# Fitting an antibody to an acyl carrier protein

One leucine stands out on this acyl carrier protein from Bacteroidota: a greasy side chain near the start of a helix, set among aspartates and glutamates. The binder facing it is an antibody Fv.

Target sequence: MENFKKTFDKLLIDTLGISQEDIKFDVHFTNDLGADSLDLVELTIEFEKVFKITIPDKDVEQLQTIGDVESYLKKQVELCLKY

Starting antibody: VH: EVQLLESGGGLVQPGGSLRLSCAASGFILSYAAMSWVRQAPGKGLEWVSAIDGDDGSTYYADSVKGRFTISRDNSKNTLYLQMNSLRAEDTAVYYCAKAYILARYWGQGTLVTVSS VL: DIQMTQSPSSLSASVGDRVTITCRASQSINKYLNWYQQKPGKAPKLLIYAANKLHSGVPSRFSGSGSGTDFTLTISSLQPEDFATYYCQQGDSYLIFTFGQGTKVEIK

The predicted pose of the binder on its target:
Amino acid sequence: MENFKKTFDKLLIDTLGISQEDIKFDVHFTNDLGADSLDLVELTIEFEKVFKITIPDKDVEQLQTIGDVESYLKKQVELCLKY
Amino acid sequence: EVQLLESGGGLVQPGGSLRLSCAASGFILSYAAMSWVRQAPGKGLEWVSAIDGDDGSTYYADSVKGRFTISRDNSKNTLYLQMNSLRAEDTAVYYCAKAYILARYWGQGTLVTVSS
Amino acid sequence: DIQMTQSPSSLSASVGDRVTITCRASQSINKYLNWYQQKPGKAPKLLIYAANKLHSGVPSRFSGSGSGTDFTLTISSLQPEDFATYYCQQGDSYLIFTFGQGTKVEIK
Repeated sequence: MENFKKTFDKLLIDTLGISQEDIKFDVHFTNDLGADSLDLVELTIEFEKVFKITIPDKDVEQLQTIGDVESYLKKQVELCLKY
Repeated sequence: EVQLLESGGGLVQPGGSLRLSCAASGFILSYAAMSWVRQAPGKGLEWVSAIDGDDGSTYYADSVKGRFTISRDNSKNTLYLQMNSLRAEDTAVYYCAKAYILARYWGQGTLVTVSS
Repeated sequence: DIQMTQSPSSLSASVGDRVTITCRASQSINKYLNWYQQKPGKAPKLLIYAANKLHSGVPSRFSGSGSGTDFTLTISSLQPEDFATYYCQQGDSYLIFTFGQGTKVEIK
């Protein structure tokens, strides 16, 4: 699980062009970081590829903060590990 | 607003060297994945090199490996491509791009001509 | 190494025609295929990402389909401003981009 947080942070930095210090639980992608719709598309694609999951569009709508995405991905990875 | 501006192109003889620059604004370049893509006159797009935004790992197309070096300077928010041992087939317009999975932001390109 | 093969290399069509361009990957790239449009003297612009999703501001006459190895870009009713060269690009490999050789669309 230590690899999860490093991987998660790396994808945020690479996709959004932000610093490590900007990565905080309650930071909002659009309101706080100024992410546009393509930024969010790239994040979603990379999370799907790296974590080997599918993120339905309806779930993406509910993921507004860094904390929302982190919690969502941890849950999805945990579900995959049960197999 | 993301902007990328290439410079440093020109005419150079085979075996020569040239360094391209890409000045970035609107984002912190050293945190972003960046690429060089080239296009020979009348030909298609060819990926040349990339640098990882996090750990700075570098990647090269086989056609340029060992001759070209991608790098960046955080203090100048600038991406570089050092091109050594240039060949006629390196003649192309060189684009820098902010490109992770999608190559969504491109510069205007800078022309490199390798000719005797 | 993933190779991308576009077909045809060029085509001529009339305004209003339906145009279809295909792209084949040498191995499965899932849905991670992007399409770009490039007009003479300009840098490429993203049209379609993830095989079938339109980038903001792209006219609805453009559509994409496919998954795995076979992908299609369709222009349902060709317009004069659609004269350009179109490239597919695989986004499956980490930081390594592979473009198709391009398809030049000429309007009669």

All structures and binding effects here are model predictions, not experimental findings. Numbering runs sequentially along each chain. Antibody residues are marked heavy or light, and unmarked residues are the target's. Each variant is built on, and compared with, the parent sequence, meaning the best design so far.

## Heavy I28->T and A32->P

Do these CDR-H1 mutations compromise binding? The starting antibody has no reliable pose, so the old contacts are unknown.

No, predicted binding improves, and this becomes the parent sequence. Heavy P32 rests against G17, while heavy T28 finds no lasting partner. Proline may stiffen the loop, though neither mutation is tested alone.

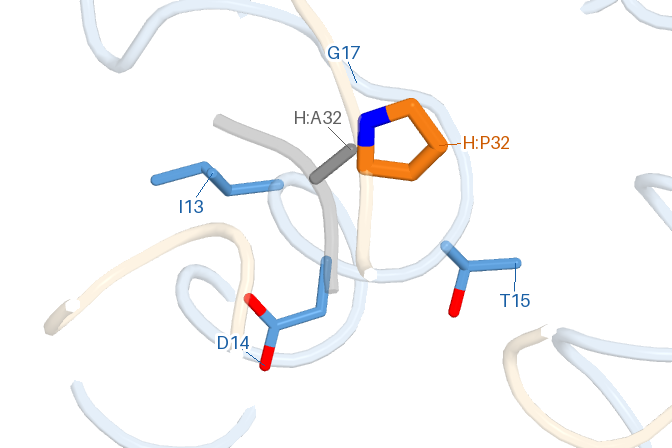
Heavy A32->P near I13, D14, T15 and G17, with the old side chain gray, the new one orange and the target's residues blue. Only one of the repeated predictions is pictured each time, with dashes for its possible hydrogen bonds; the discussion ignores those that don't recur across predictions.

## Heavy D55->G, light H55->L and G91->F

Up, down or flat? Heavy D55 grazes K10, light H55 leans on L38, and light G91 makes a backbone hydrogen bond to K49.

Up, the model predicts, and all three carry forward. Light F91 keeps that bond and reaches I45, light L55 stays on L38, and heavy G55 loses touch. Light Y94 gains K10, L11 and E46, while heavy D54 and Y105 lose contacts. Better hydrophobic cover plausibly helps, but the credit cannot be divided.

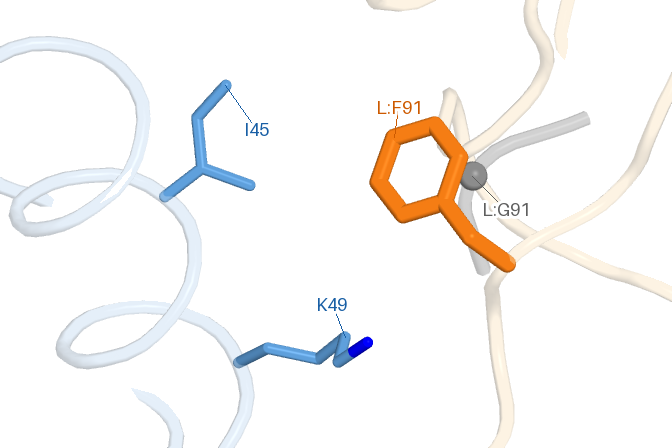
Light G91->F with the target's I45 and K49.

## Heavy Y105->D and light S93->T

How do these mutations alter the interaction? Heavy Y105 only brushes D36, and light S93 only brushes K49.

The predicted interaction is about the same, so the parent sequence stays. Heavy D105 makes no steady contact and light T93 still skims K49. Both positions seem peripheral.

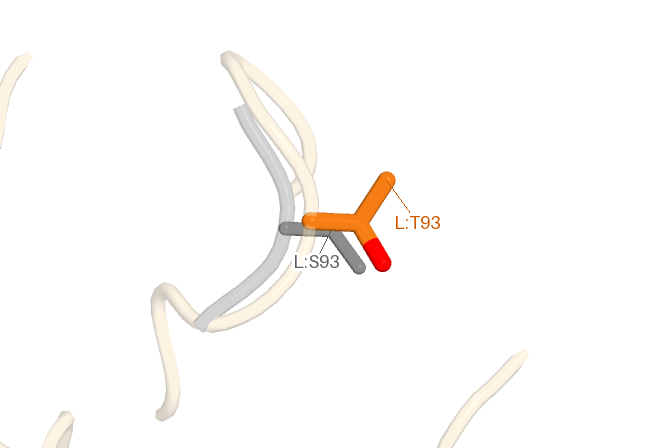
Light S93->T, with no target residue close enough to draw.

## Heavy L102->W and R104->K

Does this CDR-H3 pair weaken binding? Heavy L102 lies against L38, V41 and E42, with a backbone hydrogen bond to E42. Heavy R104 touches L38 and forms salt bridges with D36 and D39.

No, predicted binding holds about level, and neither is kept. Tryptophan adds I45 but loses the hydrogen bond. Lysine reproduces arginine's contacts, suggesting either positive side chain can serve.

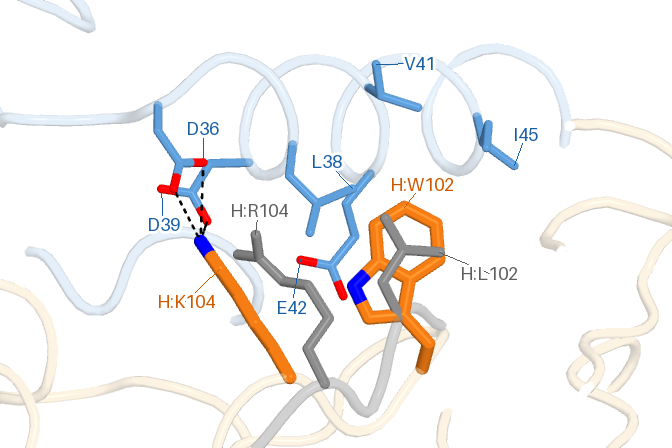
Heavy L102->W and R104->K with D36, L38, D39, V41, E42 and I45.

## Heavy L102->E

Which way does binding move when an acid replaces the leucine lying on L38, V41 and E42?

The prediction is flat, and leucine stays. Heavy E102 still touches L38 and E42, but brings like charges together and loses V41. New backbone bonds from heavy S30 and Y31 to G17 may compensate, or the position may simply be tolerant.

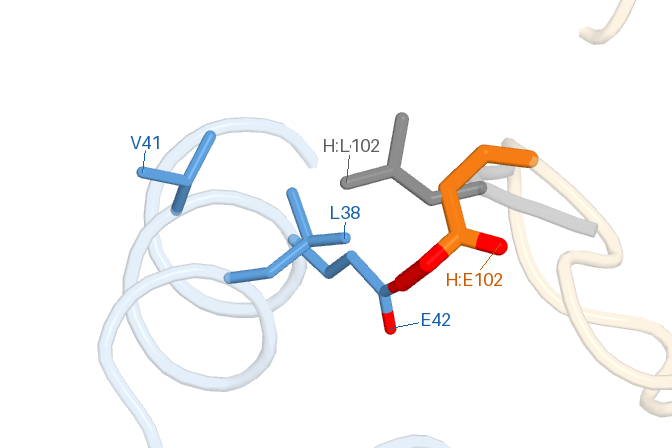
Heavy L102->E with L38, V41 and E42.

## Heavy L29->F and light Y49->L

What do these swaps do to the interaction? Heavy L29 touches I18, and light Y49, a framework residue, covers V41 and I45.

They leave it essentially unaltered in the model and are dropped. Heavy F29 loses contact, and CDR-H3 gives up some hold on E42 and I45. Light L49 still covers V41 and I45, so a ring seems optional there.

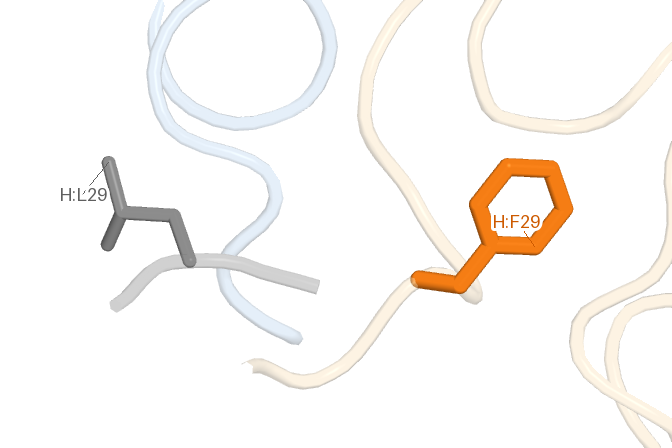
Heavy L29->F, with the old binder laid onto the new pose and no target residue near enough to draw.

## Heavy P32->F

Is binding compromised when phenylalanine replaces the proline resting on G17?

Yes, predicted binding falls, and proline stays. Heavy F32 touches L16 instead. Heavy A33 loses its backbone hydrogen bond with D14, and heavy D52 its salt bridge with K10. The large ring probably shifts a loop that fits closely around proline.

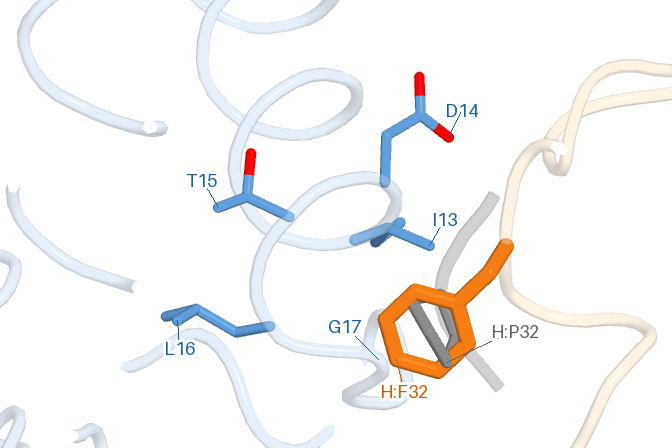
Heavy P32->F beside the target stretch from I13 to G17.

## Heavy G53->D and light K31->L

Does binding rise, fall or hold? Heavy G53 hydrogen-bonds to D14 through its backbone, and light K31 forms a salt bridge with E48.

It is predicted to fall, so both are discarded. Heavy D53 keeps the bond and gains K10 and I13, but sets its charge beside D14. Light L31 loses E48. Either the repulsion or the missing salt bridge could be responsible.

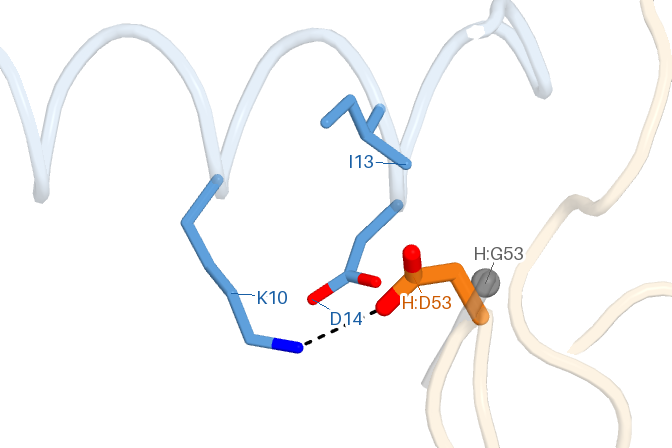
Heavy G53->D with K10, I13 and D14.

## Heavy L29->R and I101->N, light Y94->H

How does the interaction respond? Heavy L29 touches I18, and heavy I101 touches E42 and I45. Light Y94 lies across K10, L11, D14 and E46, hydrogen-bonding to D14.

The predicted interaction scarcely changes, and the parent sequence stands. Heavy R29 meets L33, and heavy N101 hydrogen-bonds to E42 and E46. Light H94 disengages, and heavy-chain contacts with D14 and G17 vanish. The contacts do not explain why these losses cost so little.

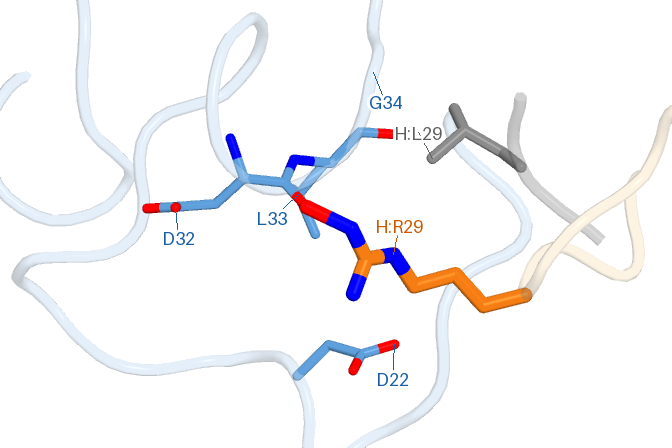
Heavy L29->R with D22, D32, L33 and G34, the old binder laid onto the new pose.

## Heavy L29->E and Y100->W

Does this pair hurt binding? Heavy L29 touches I18, while heavy Y100 presses against T15 and E46 and hydrogen-bonds to both.

No, predicted binding is intact, though neither is adopted. Heavy E29 sits near the like-charged D22, heavy W100 merely grazes E42, and heavy S30 picks up G17 and I18. The tyrosine's bonds may be worth less than they look.

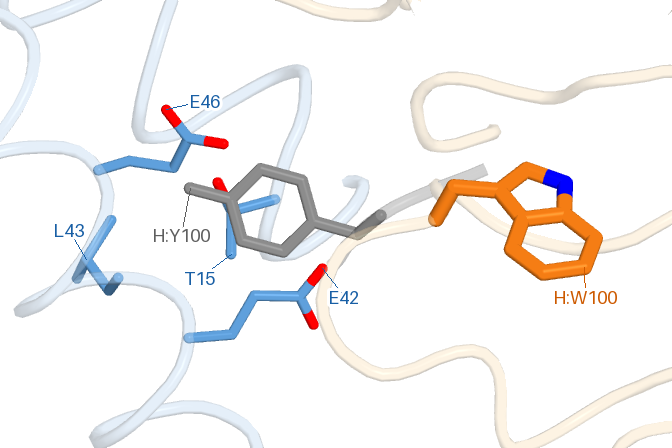
Heavy Y100->W with T15, E42, L43 and E46.

## Light Y49->W, D92->E and Y94->I

Up, down or flat for this trio? Light Y49 covers V41 and I45, light D92 makes a backbone bond to K49, and light Y94 spans K10, L11, D14 and E46.

Down, by prediction, and none is kept. Light W49 and E92 preserve their contacts, while light I94 has no steady partner. That loss is a suspect, but the variant with histidine there lost the same contacts and held level.

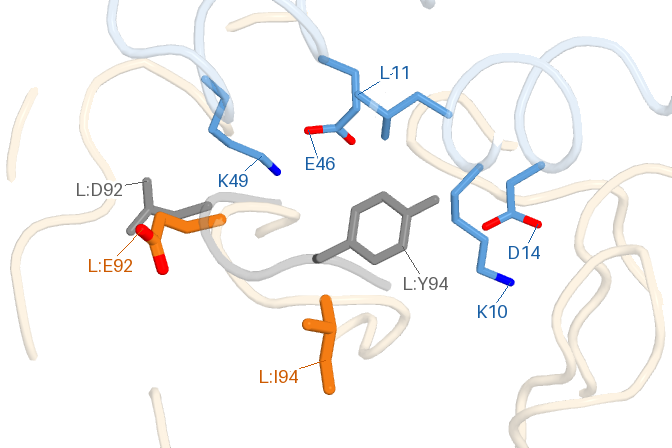
Light Y94->I and D92->E with K10, L11, D14, E46 and K49.

## Heavy Y100->G

How does the interaction change without the side chain that touches and hydrogen-bonds to T15 and E46?

It is enhanced in the model, and glycine joins the parent sequence. Heavy G100 only skims E42, and heavy L102 loses its backbone bond to that residue. Contacts cannot explain the gain; perhaps removing bulk lets CDR-H3 settle more comfortably.

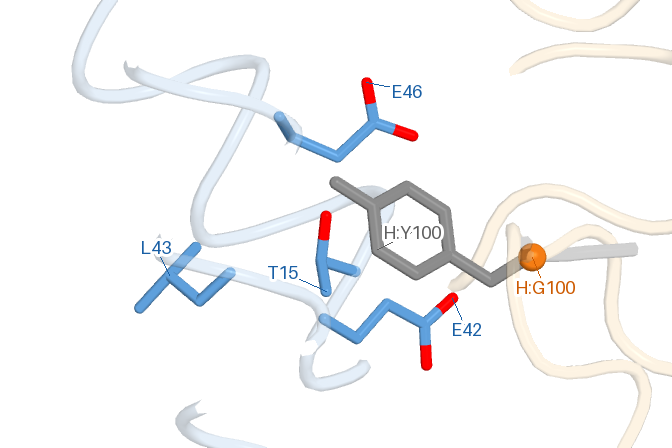
Heavy Y100->G with T15, E42, L43 and E46.

## Heavy Y31->Q and I101->R, light L55->Y

Do these mutations compromise binding? Heavy Y31 touches I13 and S19. Heavy I101 now lies on I45 and E46, with a backbone bond to E42, and light L55 meets L38.

Yes, predicted binding drops sharply, and all are rejected. Heavy R101 forms a salt bridge with E46 but leaves I45 and nears the positive K49. Heavy Q31 grazes I18, light Y55 keeps L38, and heavy A33 and G53 lose D14. Arginine may be too long for this mixed-charge spot, though it is not tested alone.

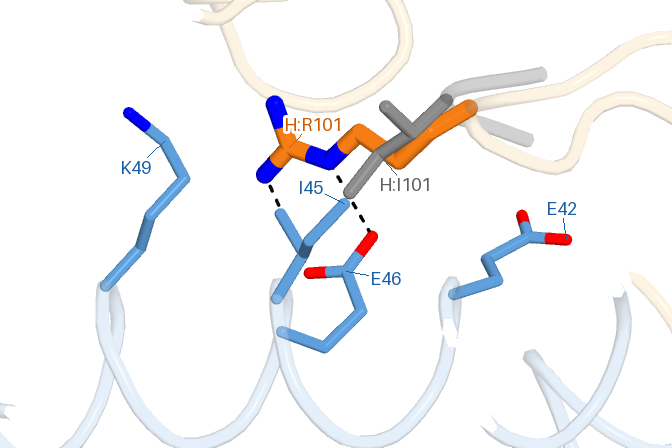
Heavy I101->R with E42, I45, E46 and K49.

## Heavy D52->Q and light F91->W

Which direction does binding take? Heavy D52 forms a salt bridge with K10 while sitting near the like-charged D14. Light F91 makes a backbone bond to K49.

Steeply down, the model says, so the parent sequence remains. Heavy Q52 trades the salt bridge for a hydrogen bond to D14. Light W91 keeps its bond and presses on I45 and K49. These contacts look reasonable and leave so large a drop unexplained.

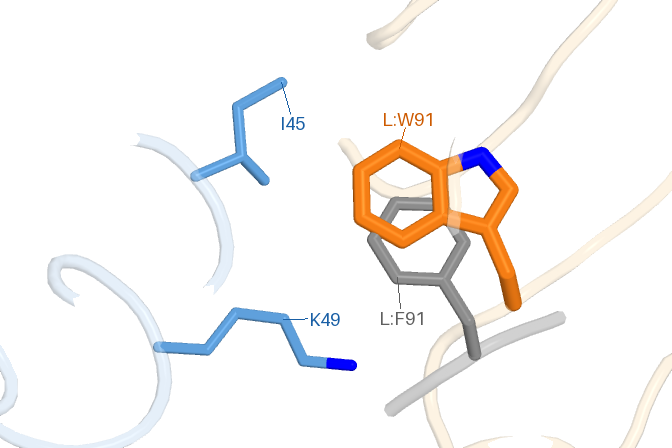
Light F91->W with I45 and K49.

## Heavy P32->K and D52->I

What happens to the interaction here? Heavy P32 rests on G17, and heavy D52 pairs with K10.

The predicted interaction is greatly diminished, and neither survives. Heavy K32 just brushes L16 and D39, heavy I52 lies against D14, and heavy A33 and G53 lose their bonds to D14. This echoes heavy P32->F, hinting that losing proline is part of the cost.

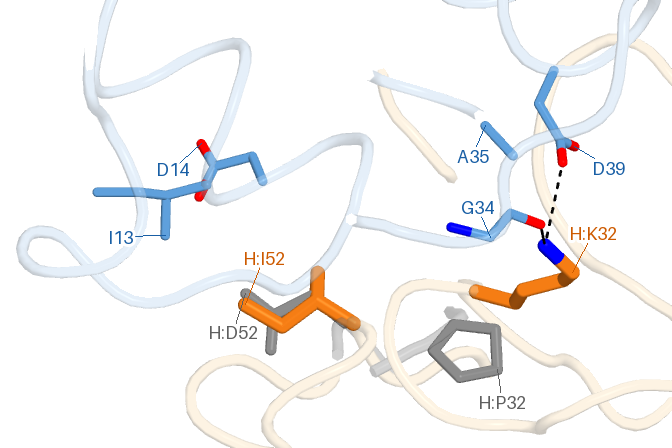
Heavy P32->K and D52->I with I13, D14, G34, A35 and D39, the old binder laid onto the new pose.

## Heavy Y31->R

Does binding suffer without the tyrosine that touches I13 and S19?

No, predicted binding is about the same, and the mutation is set aside. Heavy R31 gives up those contacts and bonds to G17, backbone to backbone. The ring appears dispensable.

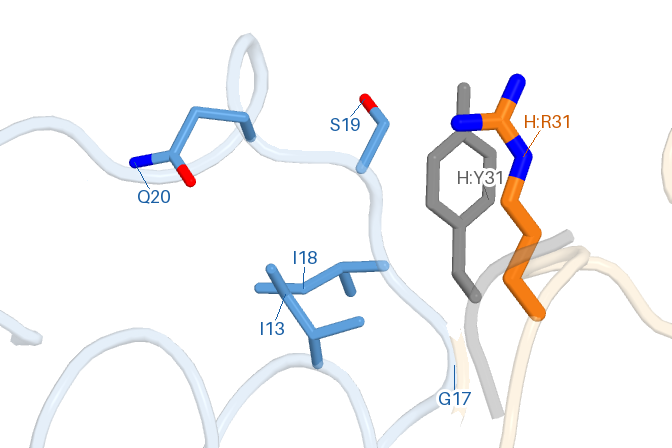
Heavy Y31->R with I13, G17, I18, S19 and Q20.

## Heavy D52->Y

Up, down or flat when tyrosine replaces the aspartate between K10 and D14?

Flat, in the prediction, and aspartate stays. Heavy Y52 lies against D14. CDR-H1 loses contacts with D14 and G17 but gains L16 and G34. The K10 salt bridge thus seems replaceable, so its loss alone is unlikely to explain the earlier drops.

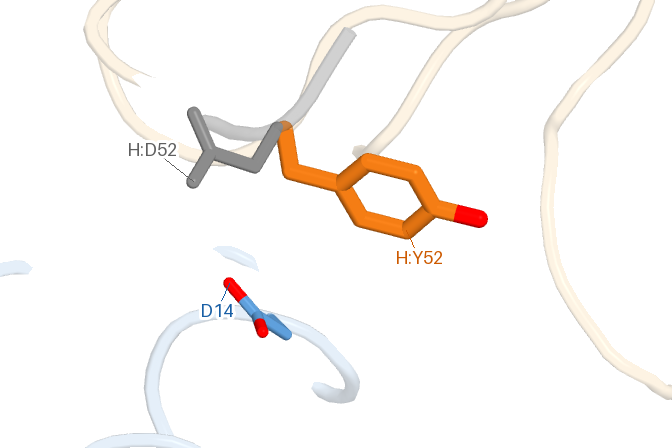
Heavy D52->Y with D14, the old binder laid onto the new pose.

## Heavy Y31->G and I101->V

How do these mutations alter the interaction? Heavy Y31 touches I13 and S19, and heavy I101 lies on I45 and E46 with a backbone bond to E42.

The predicted interaction is enhanced, and both are kept. Heavy G31 skims I13 and G17. Heavy V101 retains isoleucine's contacts and also nestles against E42. Smaller residues may allow a closer fit, though either mutation could account for the gain.

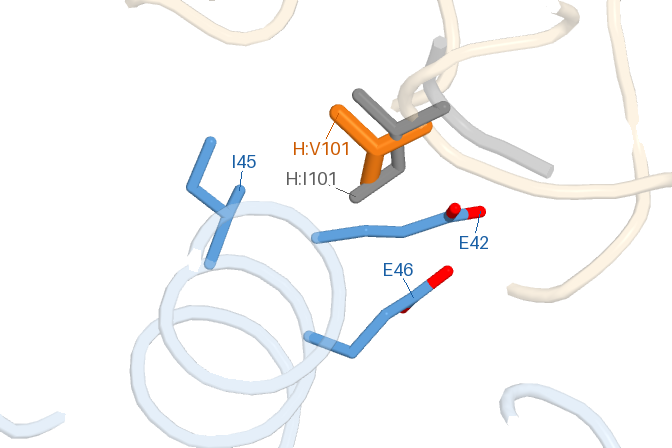
Heavy I101->V with E42, I45 and E46.

## What this target wants

That variant is the best overall. It carries heavy I28->T, Y31->G, A32->P, D55->G, Y100->G and I101->V, plus light H55->L and G91->F. Its predicted binding is far better than the start's, with moderate confidence in the interface.

Final antibody: VH: EVQLLESGGGLVQPGGSLRLSCAASGFTLSGPAMSWVRQAPGKGLEWVSAIDGDGGSTYYADSVKGRFTISRDNSKNTLYLQMNSLRAEDTAVYYCAKAGVLARYWGQGTLVTVSS VL: DIQMTQSPSSLSASVGDRVTITCRASQSINKYLNWYQQKPGKAPKLLIYAANKLLSGVPSRFSGSGSGTDFTLTISSLQPEDFATYYCQQFDSYLIFTFGQGTKVEIK

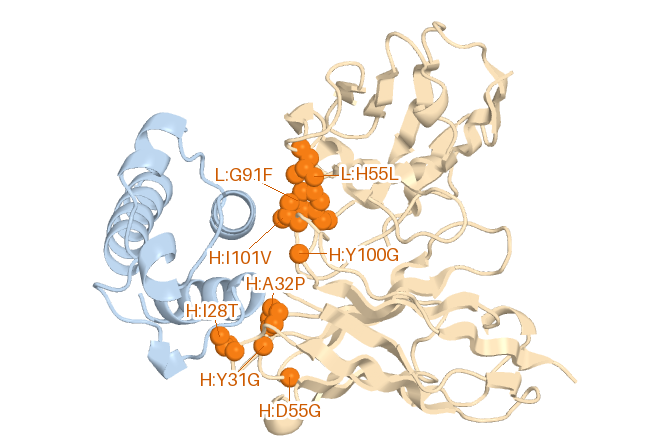
The whole final complex, with the target pale blue, the binder pale orange and side chains that differ from the start as orange spheres.

The predictions favor hydrophobic cover for L38, V41 and I45, supplied by heavy V101 and L102 and light Y49, L55 and F91, although heavy position 102 tolerates very different residues. Positive side chains suit the neighboring acids: arginine or lysine at heavy position 104 for D36 and D39, and heavy K98 for E42. Light Y32 and F91 meet K49.

On the other helix, the favored arrangement holds D14 with the backbones of heavy A33 and G53 and the hydroxyl of light Y94. Proline at heavy position 32 sits against G17, and heavy D52 pairs with K10, though tyrosine does about as well there.

The models also favor little bulk in the heavy loops: glycine at position 100 and, as a pair, glycine at 31 with valine at 101. They argue against long or bulky replacements for heavy P32. Arginine at heavy 101, aspartate at heavy 53 and tryptophan at light 91 also deserve caution, though each appears only alongside other mutations.